# Substitutions in a nanobody designed against ribonuclease VapC

The surface that this nanobody covered on VapC, a bacterial ribonuclease, was mostly helical. It combined a hydrophobic patch of leucines and aromatic rings with a neighbouring stretch rich in aspartate and glutamate. All structures and binding effects described here were computed, and would need experiments to confirm them.

Target sequence: MKRYVLDSHAMIAFFEDEAGADAVAALLREFLANKAKGYMSVVNWGEICYSTMREQGREEAEKVLLQFAKYPIELVDADQVLTHEAAKLKGAYRIAYADCFAAALSLKLKAILVTGDPEFRQLEEKVSIQWIHPNG

Starting nanobody: EVQLVESGGGLVQPGGSLRLSCAASGFDILLYGMSWVRQAPGKGLEWIGRIARSGRTSYNPSLQSLVTISRDNSKNTLYLQMNSLRAEDTATYYCARTKGRDPFGMAYWGQGTTVTVSS

A model of the two together, with the target as the first chain:
């Protein structure tokens, strides 16, 4: 069974019907059918929260998080071991710290990272990535 | 294959209420935005409202006090609750799966259910 780690970019694209939303929907259908397993770092879950708060307000952010909870995505806490792996990635690459948690989790679980954020191109040799839309 | 089947239409008296259903197959309604639209005889399409992938609802301002959109994921069904019906609400009502971020973009349509408001 394939394992996938979704970052905040992928989930926000899904919620907002942005480019790649249907690719994320297809994966979520796979998770609902128990044909694949989805994960997200709590750090990236927090990004969904604050990004939605910034754009649409606190009340809408809480509704989005309640909707997120209906999908079979396992939230993974950021313990010291995971944080250390994320910090090592942050030290080696010019990638946002929260994105380093998604990458570190993907490496830990031997999972495919699902994203549309082009900064992850820096990690293509190290992390298996499934892009939610074409990158040109 | 994606299919949408509306039901619950019929004859209703002015001032009455009605709940329309839209049974979805071929996809999980939890994963897509959905809309309701209507077409009165001899008129163009009128957008009623939408429920986004996030669960957020938005409505045509002229109708928002009269309608409520909801979904039941366990039954894969979208609902339209309509209250205080008037003769001008006589129309064929369609549900649709929305397309992209366009608030009026619709990729799949049902065949419609007819509501007649008459004494």
């Amino acid at each position: 069974m394939k394992r996938y780690v979704l970052d905040s970019h992928a989930m926000i694209a899904f919620f907002e019907d942005e480019a790649g939303a249907d690719a994320v929907a297809a994966l979520l259908r796979e998770f609902l059918a128990n044909k694949a397993k989805g994960y997200m770092s709590v750090v990236n879950w927090g990004e969904i929260c604050y990004s939605t708060m910034r754009e649409q307000g606190r009340e809408e952010a809480e509704k989005v998080l309640l909707q997120f909870a209906k999908y079979p995505i396992e939230l993974v806490d950021a313990d010291q071991v995971l944080t250390h792996e994320a910090a090592k990635l942050k030290g080696a690459y010019r990638i946002a710290y929260a994105d380093c948690f998604a990458a570190a989790l993907s490496l830990k679980l031997k999972a495919i990272l699902v994203t549309g954020d082009p900064e992850f191109r820096q990690l293509e040799e190290k992390v298996s990535i499934q892009w939610i839309h074409p990158n040109g | 294959e994606v299919q949408l089947v509306e039901s619950g239409g019929g004859l209703v008296q002015p001032g009455g209420s009605l709940r329309l259903s839209c049974a979805a197959s071929g996809f999980d309604i939890l994963l897509y935005g959905m809309s309701w639209v209507r077409q009165a005889p001899g008129k163009g399409l009128e957008w009623i409202g939408r429920i986004a992938r996030s669960g957020r609802t938005s409505y045509n301002p002229s109708l928002q006090s009269l309608v409520t959109i909801s979904r039941d994921n366990s039954k894969n069904t979208l609902y339209l609750q309509m209250n205080s019906l008037r003769a001008e609400d006589t129309a064929t009502y369609y549900c649709a799966r929305t397309k992209g971020r366009d608030p009026f973009g619709m990729a799949y349509w049902g065949q419609g259910t007819t509501v007649t408001v008459s004494s």

Numbering is sequential along each chain and follows no antibody scheme. In the starting model, Leu30 and Leu31 of the binder's first binding loop, CDR1, lay against the patch around target Tyr71. From CDR2, binder Arg53 reached target Asp17 and Asp22, binder Ser54 rested on target Phe15, and binder Arg56 paired with target Glu60. Framework Arg71 hydrogen-bonded to target Gln67.

Each mutant was made from, and compared with, the best design so far, called the reference. At first this was the starting nanobody.

## Gly26→Ile and Asp28→Ser

Combining Gly26→Ile and Asp28→Ser in CDR1 had a negative predicted effect. Both original residues sat at the rim, grazing target Arg29, and binder Asp28 also brushed target Leu32. The mutant could not be placed reliably on VapC. Such light contacts did little to explain the loss, and neither substitution could be blamed alone.

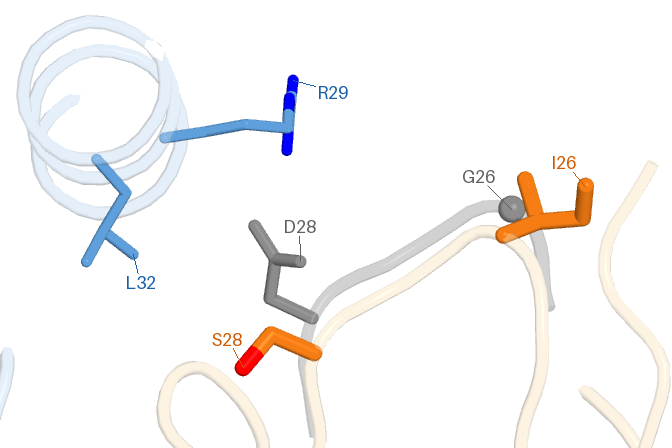
Gly26→Ile and Asp28→Ser beside target Arg29 and Leu32, with old side chains in gray, new ones in orange and target residues in blue. The close-ups each come from a single predicted structure, whose polar contacts are dashed; some don't hold up in repeat predictions, and the text doesn't count them.

## Arg56→Lys

The predicted effect of Arg56→Lys in CDR2 was roughly neutral, so the reference kept its arginine. That arginine hydrogen-bonded to target Gln56 and lay along target Glu60, forming a salt bridge with it. Lysine only skimmed both. Those particular bonds therefore seemed dispensable, at least while a flexible, positively charged side chain remained nearby.

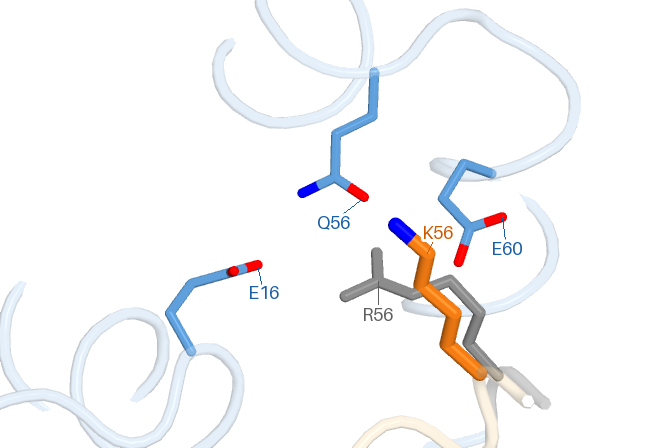
Arg56→Lys with target Glu16, Gln56 and Glu60.

## Arg56→Tyr

Arg56→Tyr, at the same position, had a strongly negative predicted effect. The links to target Gln56 and Glu60 gave way to a model with no dependable binding position. Since lysine had been tolerated, the likely problem was the loss of positive charge beside an acidic surface, or the poor fit of a rigid ring.

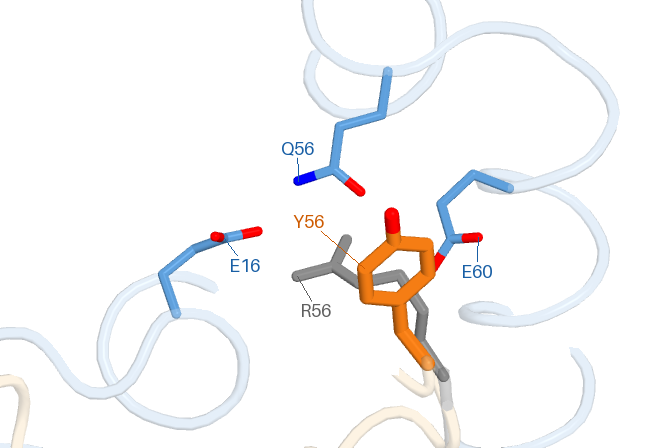
Arg56→Tyr near target Glu16, Gln56 and Glu60.

## Arg53→Leu

For Arg53→Leu in CDR2, the predicted effect was large and negative. Arginine had formed salt bridges with target Asp17 and Asp22, while leaning on target Phe14 and hydrogen-bonding to its backbone. The mutant's placement was uncertain. Leucine could offer hydrophobic contact but neither charge nor side-chain hydrogen bonds, which probably left both aspartates without a partner.

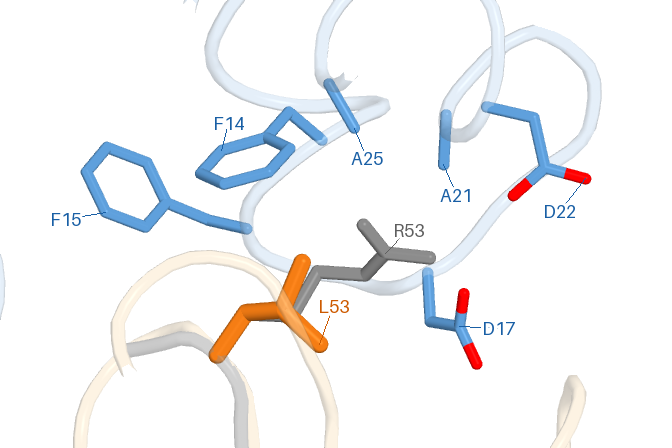
Arg53→Leu among target residues including Phe14, Asp17 and Asp22.

## Leu30→Gly

Leu30→Gly in CDR1 came out strongly negative in the prediction. The leucine had rested against target Lys70 and Tyr71, with its backbone hydrogen-bonded to the tyrosine, and no convincing complex emerged without it. Glycine removes the side chain and loosens the backbone, so it may have cost both packing and loop shape.

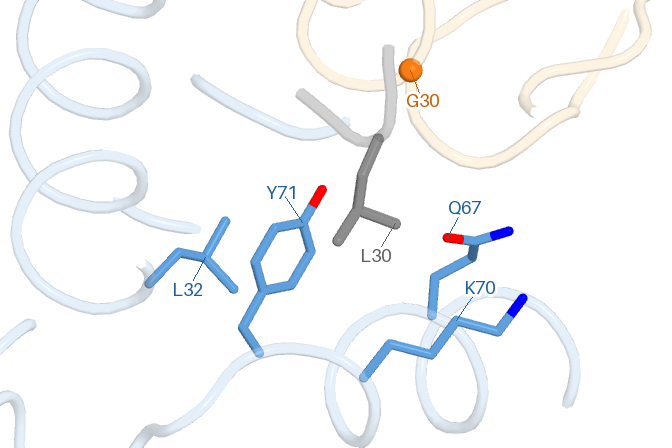
Leu30→Gly with target Leu32, Gln67, Lys70 and Tyr71.

## Leu31→Glu and Arg56→Tyr

A mutant carrying Leu31→Glu in CDR1 and Arg56→Tyr in CDR2 showed a strongly negative predicted effect. Binder Leu31 had nestled among target Ala25, Leu28, Arg29, Leu32 and Tyr71, a largely nonpolar setting where burying a carboxylate should be costly. The mutant had no reliable orientation. However, Arg56→Tyr was already very damaging alone, so any added harm from glutamate remained unproven.

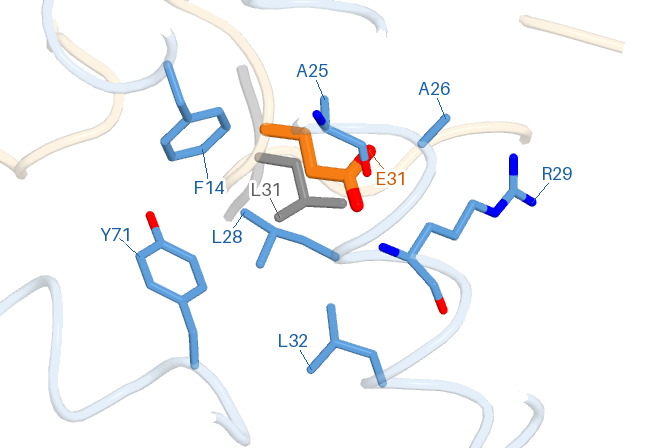
Leu31→Glu, overlaid on the earlier design's pose, with target residues including Leu28, Arg29, Leu32 and Tyr71.

## Tyr32→Arg and Arg53→Lys

Together, Tyr32→Arg in CDR1 and Arg53→Lys in CDR2 produced a large negative predicted effect. Binder Tyr32 had made only glancing contact with target Asp22 and Ala25, whereas binder Arg53 had engaged two aspartates at once. The new contacts could not be trusted. Lysine may have been unable to reproduce the network of arginine's broad guanidinium group, although Tyr32→Arg could also have been responsible.

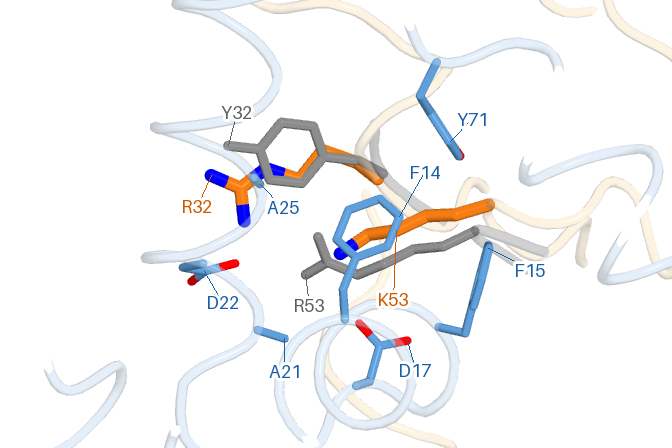
Tyr32→Arg and Arg53→Lys, superimposed on the earlier design's pose, near target Phe14, Asp17, Asp22 and Ala25.

## Arg50→Lys

Arg50→Lys in CDR2 was predicted to be about neutral and was not kept. Arginine had just reached target Asp17, and lysine made no consistent contact. Elsewhere, binder Leu30 gained packing against target Leu32, while binder Leu31 lost its contact with target Ala25. The result fitted a peripheral role for this arginine.

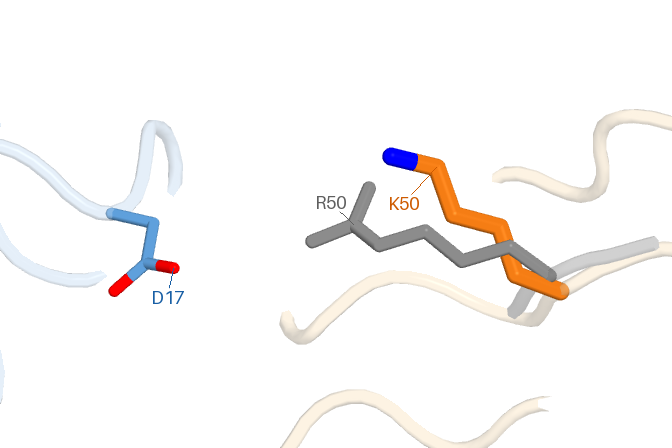
Arg50→Lys beside target Asp17.

## Tyr32→Asn and Gly100→Arg

With Tyr32→Asn in CDR1 and Gly100→Arg in CDR3, the predicted effect was strongly negative. The tyrosine had skimmed target Asp22 and Ala25, and the glycine had grazed target Asp17. Arginine might seem a natural partner for that aspartate, yet the mutant found no dependable position. There may have been too little room for it, or the tyrosine ring may have supported the binder's loops. The pairing left both possibilities open.

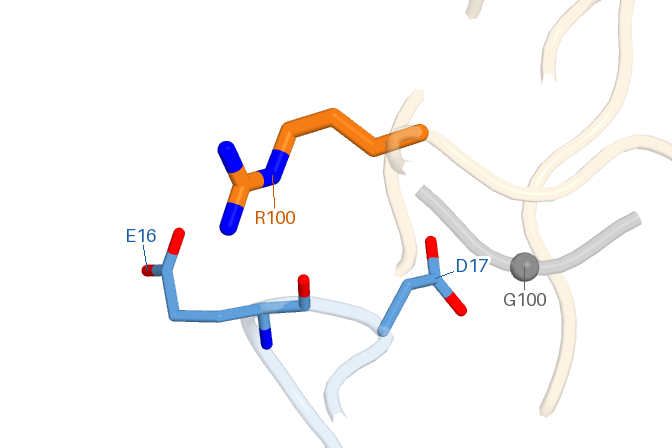
Gly100→Arg, overlaid on the earlier design's pose, near target Glu16 and Asp17.

## Asp28→Leu

Asp28→Leu in CDR1 had a positive predicted effect, and this mutant became the reference. Aspartate had brushed target Arg29 and Leu32. The new leucine touched only target Leu32, and lightly, but binder Leu30 now also leaned on that residue. That extra contact had appeared in the neutral Arg50→Lys mutant too, so it was unlikely to be the whole explanation. A nonpolar side chain plausibly suited the edge of the hydrophobic patch, offering something that the serine tried earlier could not.

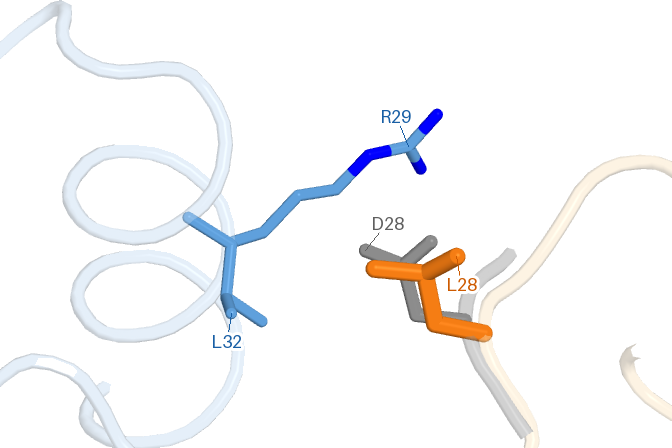
Asp28→Leu beside target Arg29 and Leu32.

## Leu30→His and Ser54→Met

The predicted effect of Leu30→His in CDR1 with Ser54→Met in CDR2 was large and negative. In the reference, the leucine lay against target Leu32, Lys70 and Tyr71, and the serine against target Phe15. The mutant complex was too uncertain to interpret. Histidine may have been too polar for the patch, or methionine too long for the space that serine filled, but neither was tested alone.

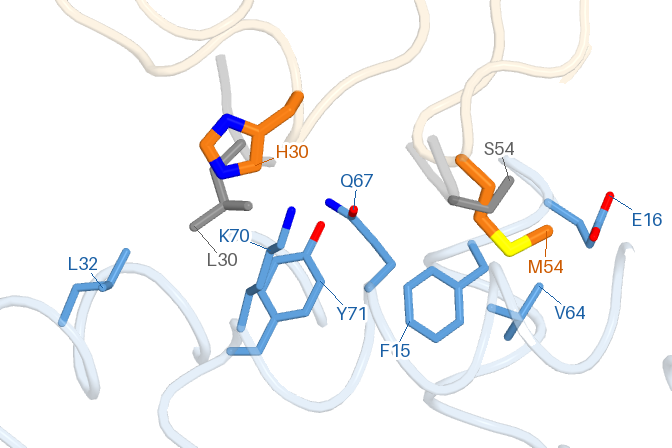
Leu30→His and Ser54→Met with target residues including Phe15, Leu32, Lys70 and Tyr71.

## Leu30→Ile and Ala107→Asp

Pairing Leu30→Ile in CDR1 with Ala107→Asp in CDR3 gave a positive predicted effect, and both entered the reference. Isoleucine kept the packing and backbone hydrogen bond to target Tyr71, while giving up leucine's contacts with target Leu32 and Lys70. Binder position 107 had no regular contact with VapC before or after. The contacts at these two positions did not explain the gain, though they suggested that target Tyr71 was the main partner for binder position 30.

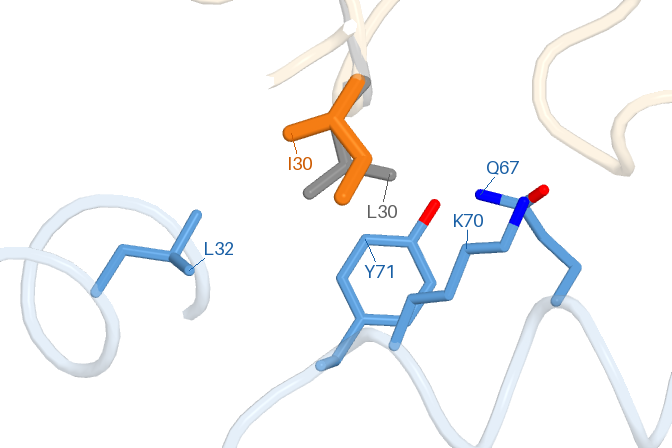
Leu30→Ile near target Leu32, Gln67, Lys70 and Tyr71.

## Thr98→Ala

Thr98→Ala in CDR3 left the prediction essentially unchanged, and the reference retained threonine. Neither side chain consistently reached the target. Binder Arg53 picked up a hydrogen bond to the backbone of target Ala21, with no evident benefit.

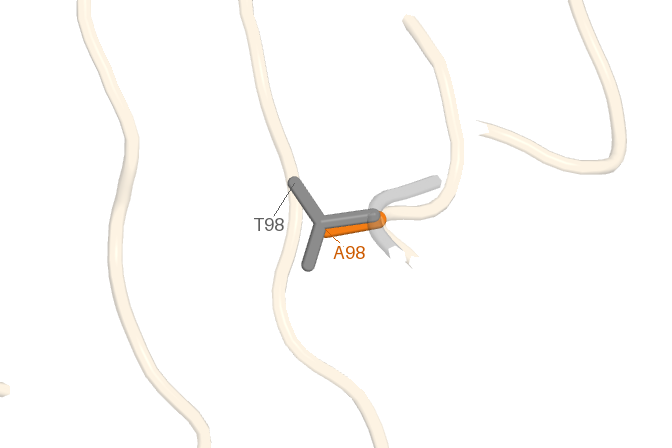
Thr98→Ala, with no target residue close enough to be drawn.

## Ile30→Leu and Gly100→Ala

Ile30→Leu in CDR1, accompanied by Gly100→Ala in CDR3, had a negative predicted effect. Leucine recovered its contact with target Lys70 and kept those with target Tyr71, while binder Arg53 gained packing against target Ala21. However, the backbone of binder Gly100 had by then formed a hydrogen bond to target Asp17, and alanine merely grazed that residue. Even a methyl group may have disturbed this close approach, which would also fit the earlier result with arginine there. Losing isoleucine could have contributed as well.

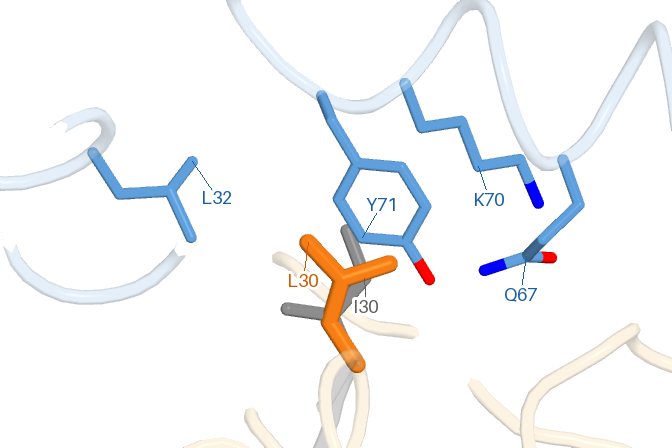
Ile30→Leu with target Leu32, Gln67, Lys70 and Tyr71.

## Thr57→Leu and Phe104→Trp

For Thr57→Leu in CDR2 and Phe104→Trp in CDR3, the predicted effect was positive, making this mutant the reference. Neither position had lasting contact with VapC in either design, so the contacts offered no explanation. The larger side chains might have steadied the loops by packing within the nanobody, but their separate contributions were unknown.

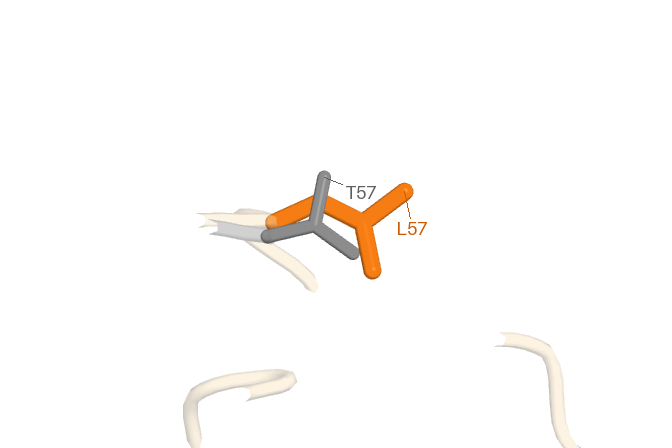
Thr57→Leu, with no target residue near enough to appear.

## Leu57→Thr and Asp107→Ala

Restoring two starting residues through Leu57→Thr in CDR2 and Asp107→Ala in CDR3 had a negative predicted effect. Again neither position regularly touched the target, but binder Arg56 lost its salt bridge with target Glu60. This hinted at an indirect change in CDR2, although Arg56→Lys had given up the same bridge at little cost. At least one of binder Leu57 and Asp107 appeared to be useful.

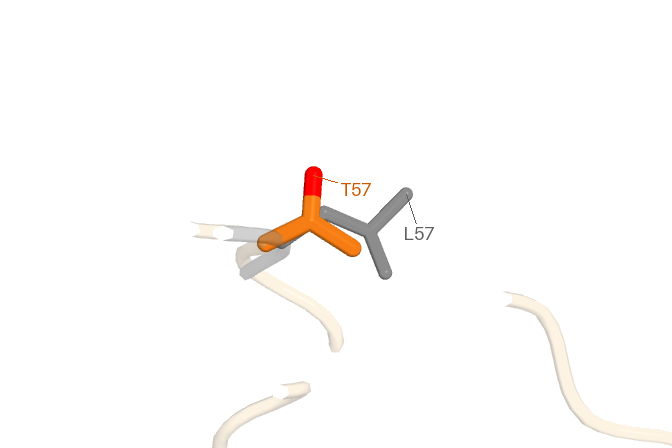
Leu57→Thr, with no target residue within drawing range.

## Tyr32→Pro and Gly55→Lys

Tyr32→Pro in CDR1 plus Gly55→Lys in CDR2 came out strongly negative in the prediction. The tyrosine had lightly touched target Asp22 and Ala25, and the glycine target Gln67. No reliable arrangement was found for the mutant. Proline restricts the backbone, and glycine permits turns that other residues resist, so either substitution could have distorted a loop next to its main contact residues.

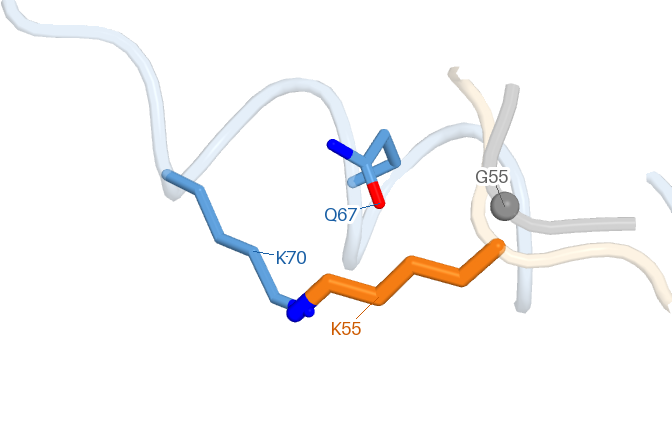
Gly55→Lys, superimposed on the earlier design's pose, beside target Gln67 and Lys70.

## The final design

The best design overall was the reference established by Thr57→Leu and Phe104→Trp, which also carried Asp28→Leu, Leu30→Ile and Ala107→Asp. Relative to the start, their combined predicted effect was large and positive, although confidence in the modelled interface was only moderate.

Final nanobody: EVQLVESGGGLVQPGGSLRLSCAASGFLIILYGMSWVRQAPGKGLEWIGRIARSGRLSYNPSLQSLVTISRDNSKNTLYLQMNSLRAEDTATYYCARTKGRDPWGMDYWGQGTTVTVSS

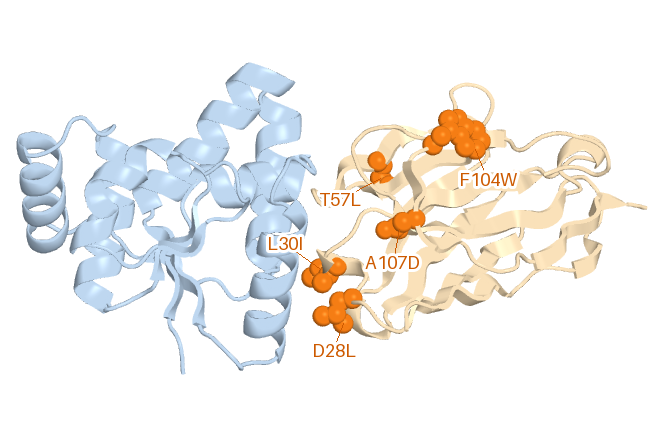
The whole final complex, with the target in pale blue, the binder in pale orange and the side chains that differ from the start as orange spheres.

## What VapC wants from a binder

The predictions favored aliphatic side chains in CDR1 against the hydrophobic patch. In the final model, binder Leu28 met target Leu32, binder Ile30 met target Tyr71, and binder Leu31 sat among target Phe14, Leu28, Arg29, Leu32 and Tyr71.

Across the acidic stretch they favored positive charge in CDR2: arginine at binder position 53 to bridge target Asp17 and Asp22, and arginine or lysine at position 56, near target Glu16 and Glu60. Small residues fitted alongside, with binder Ser54 on target Phe15 and the backbone of binder Gly100 bonded to target Asp17. Binder Arg71 and Arg101 added hydrogen bonds to target Gln67 and the backbone of target Glu16, respectively, though neither was varied. Away from the contacts, binder Leu57, Trp104 and Asp107 belonged to favored combinations without being tested singly.

The clearest things to avoid were glycine at binder position 30 and uncharged replacements such as leucine at 53 or tyrosine at 56. Evidence from paired substitutions alone also argued for caution over placing polar residues at 30 or 31, replacing Tyr32, or enlarging Ser54, Gly55 or Gly100 in the binder.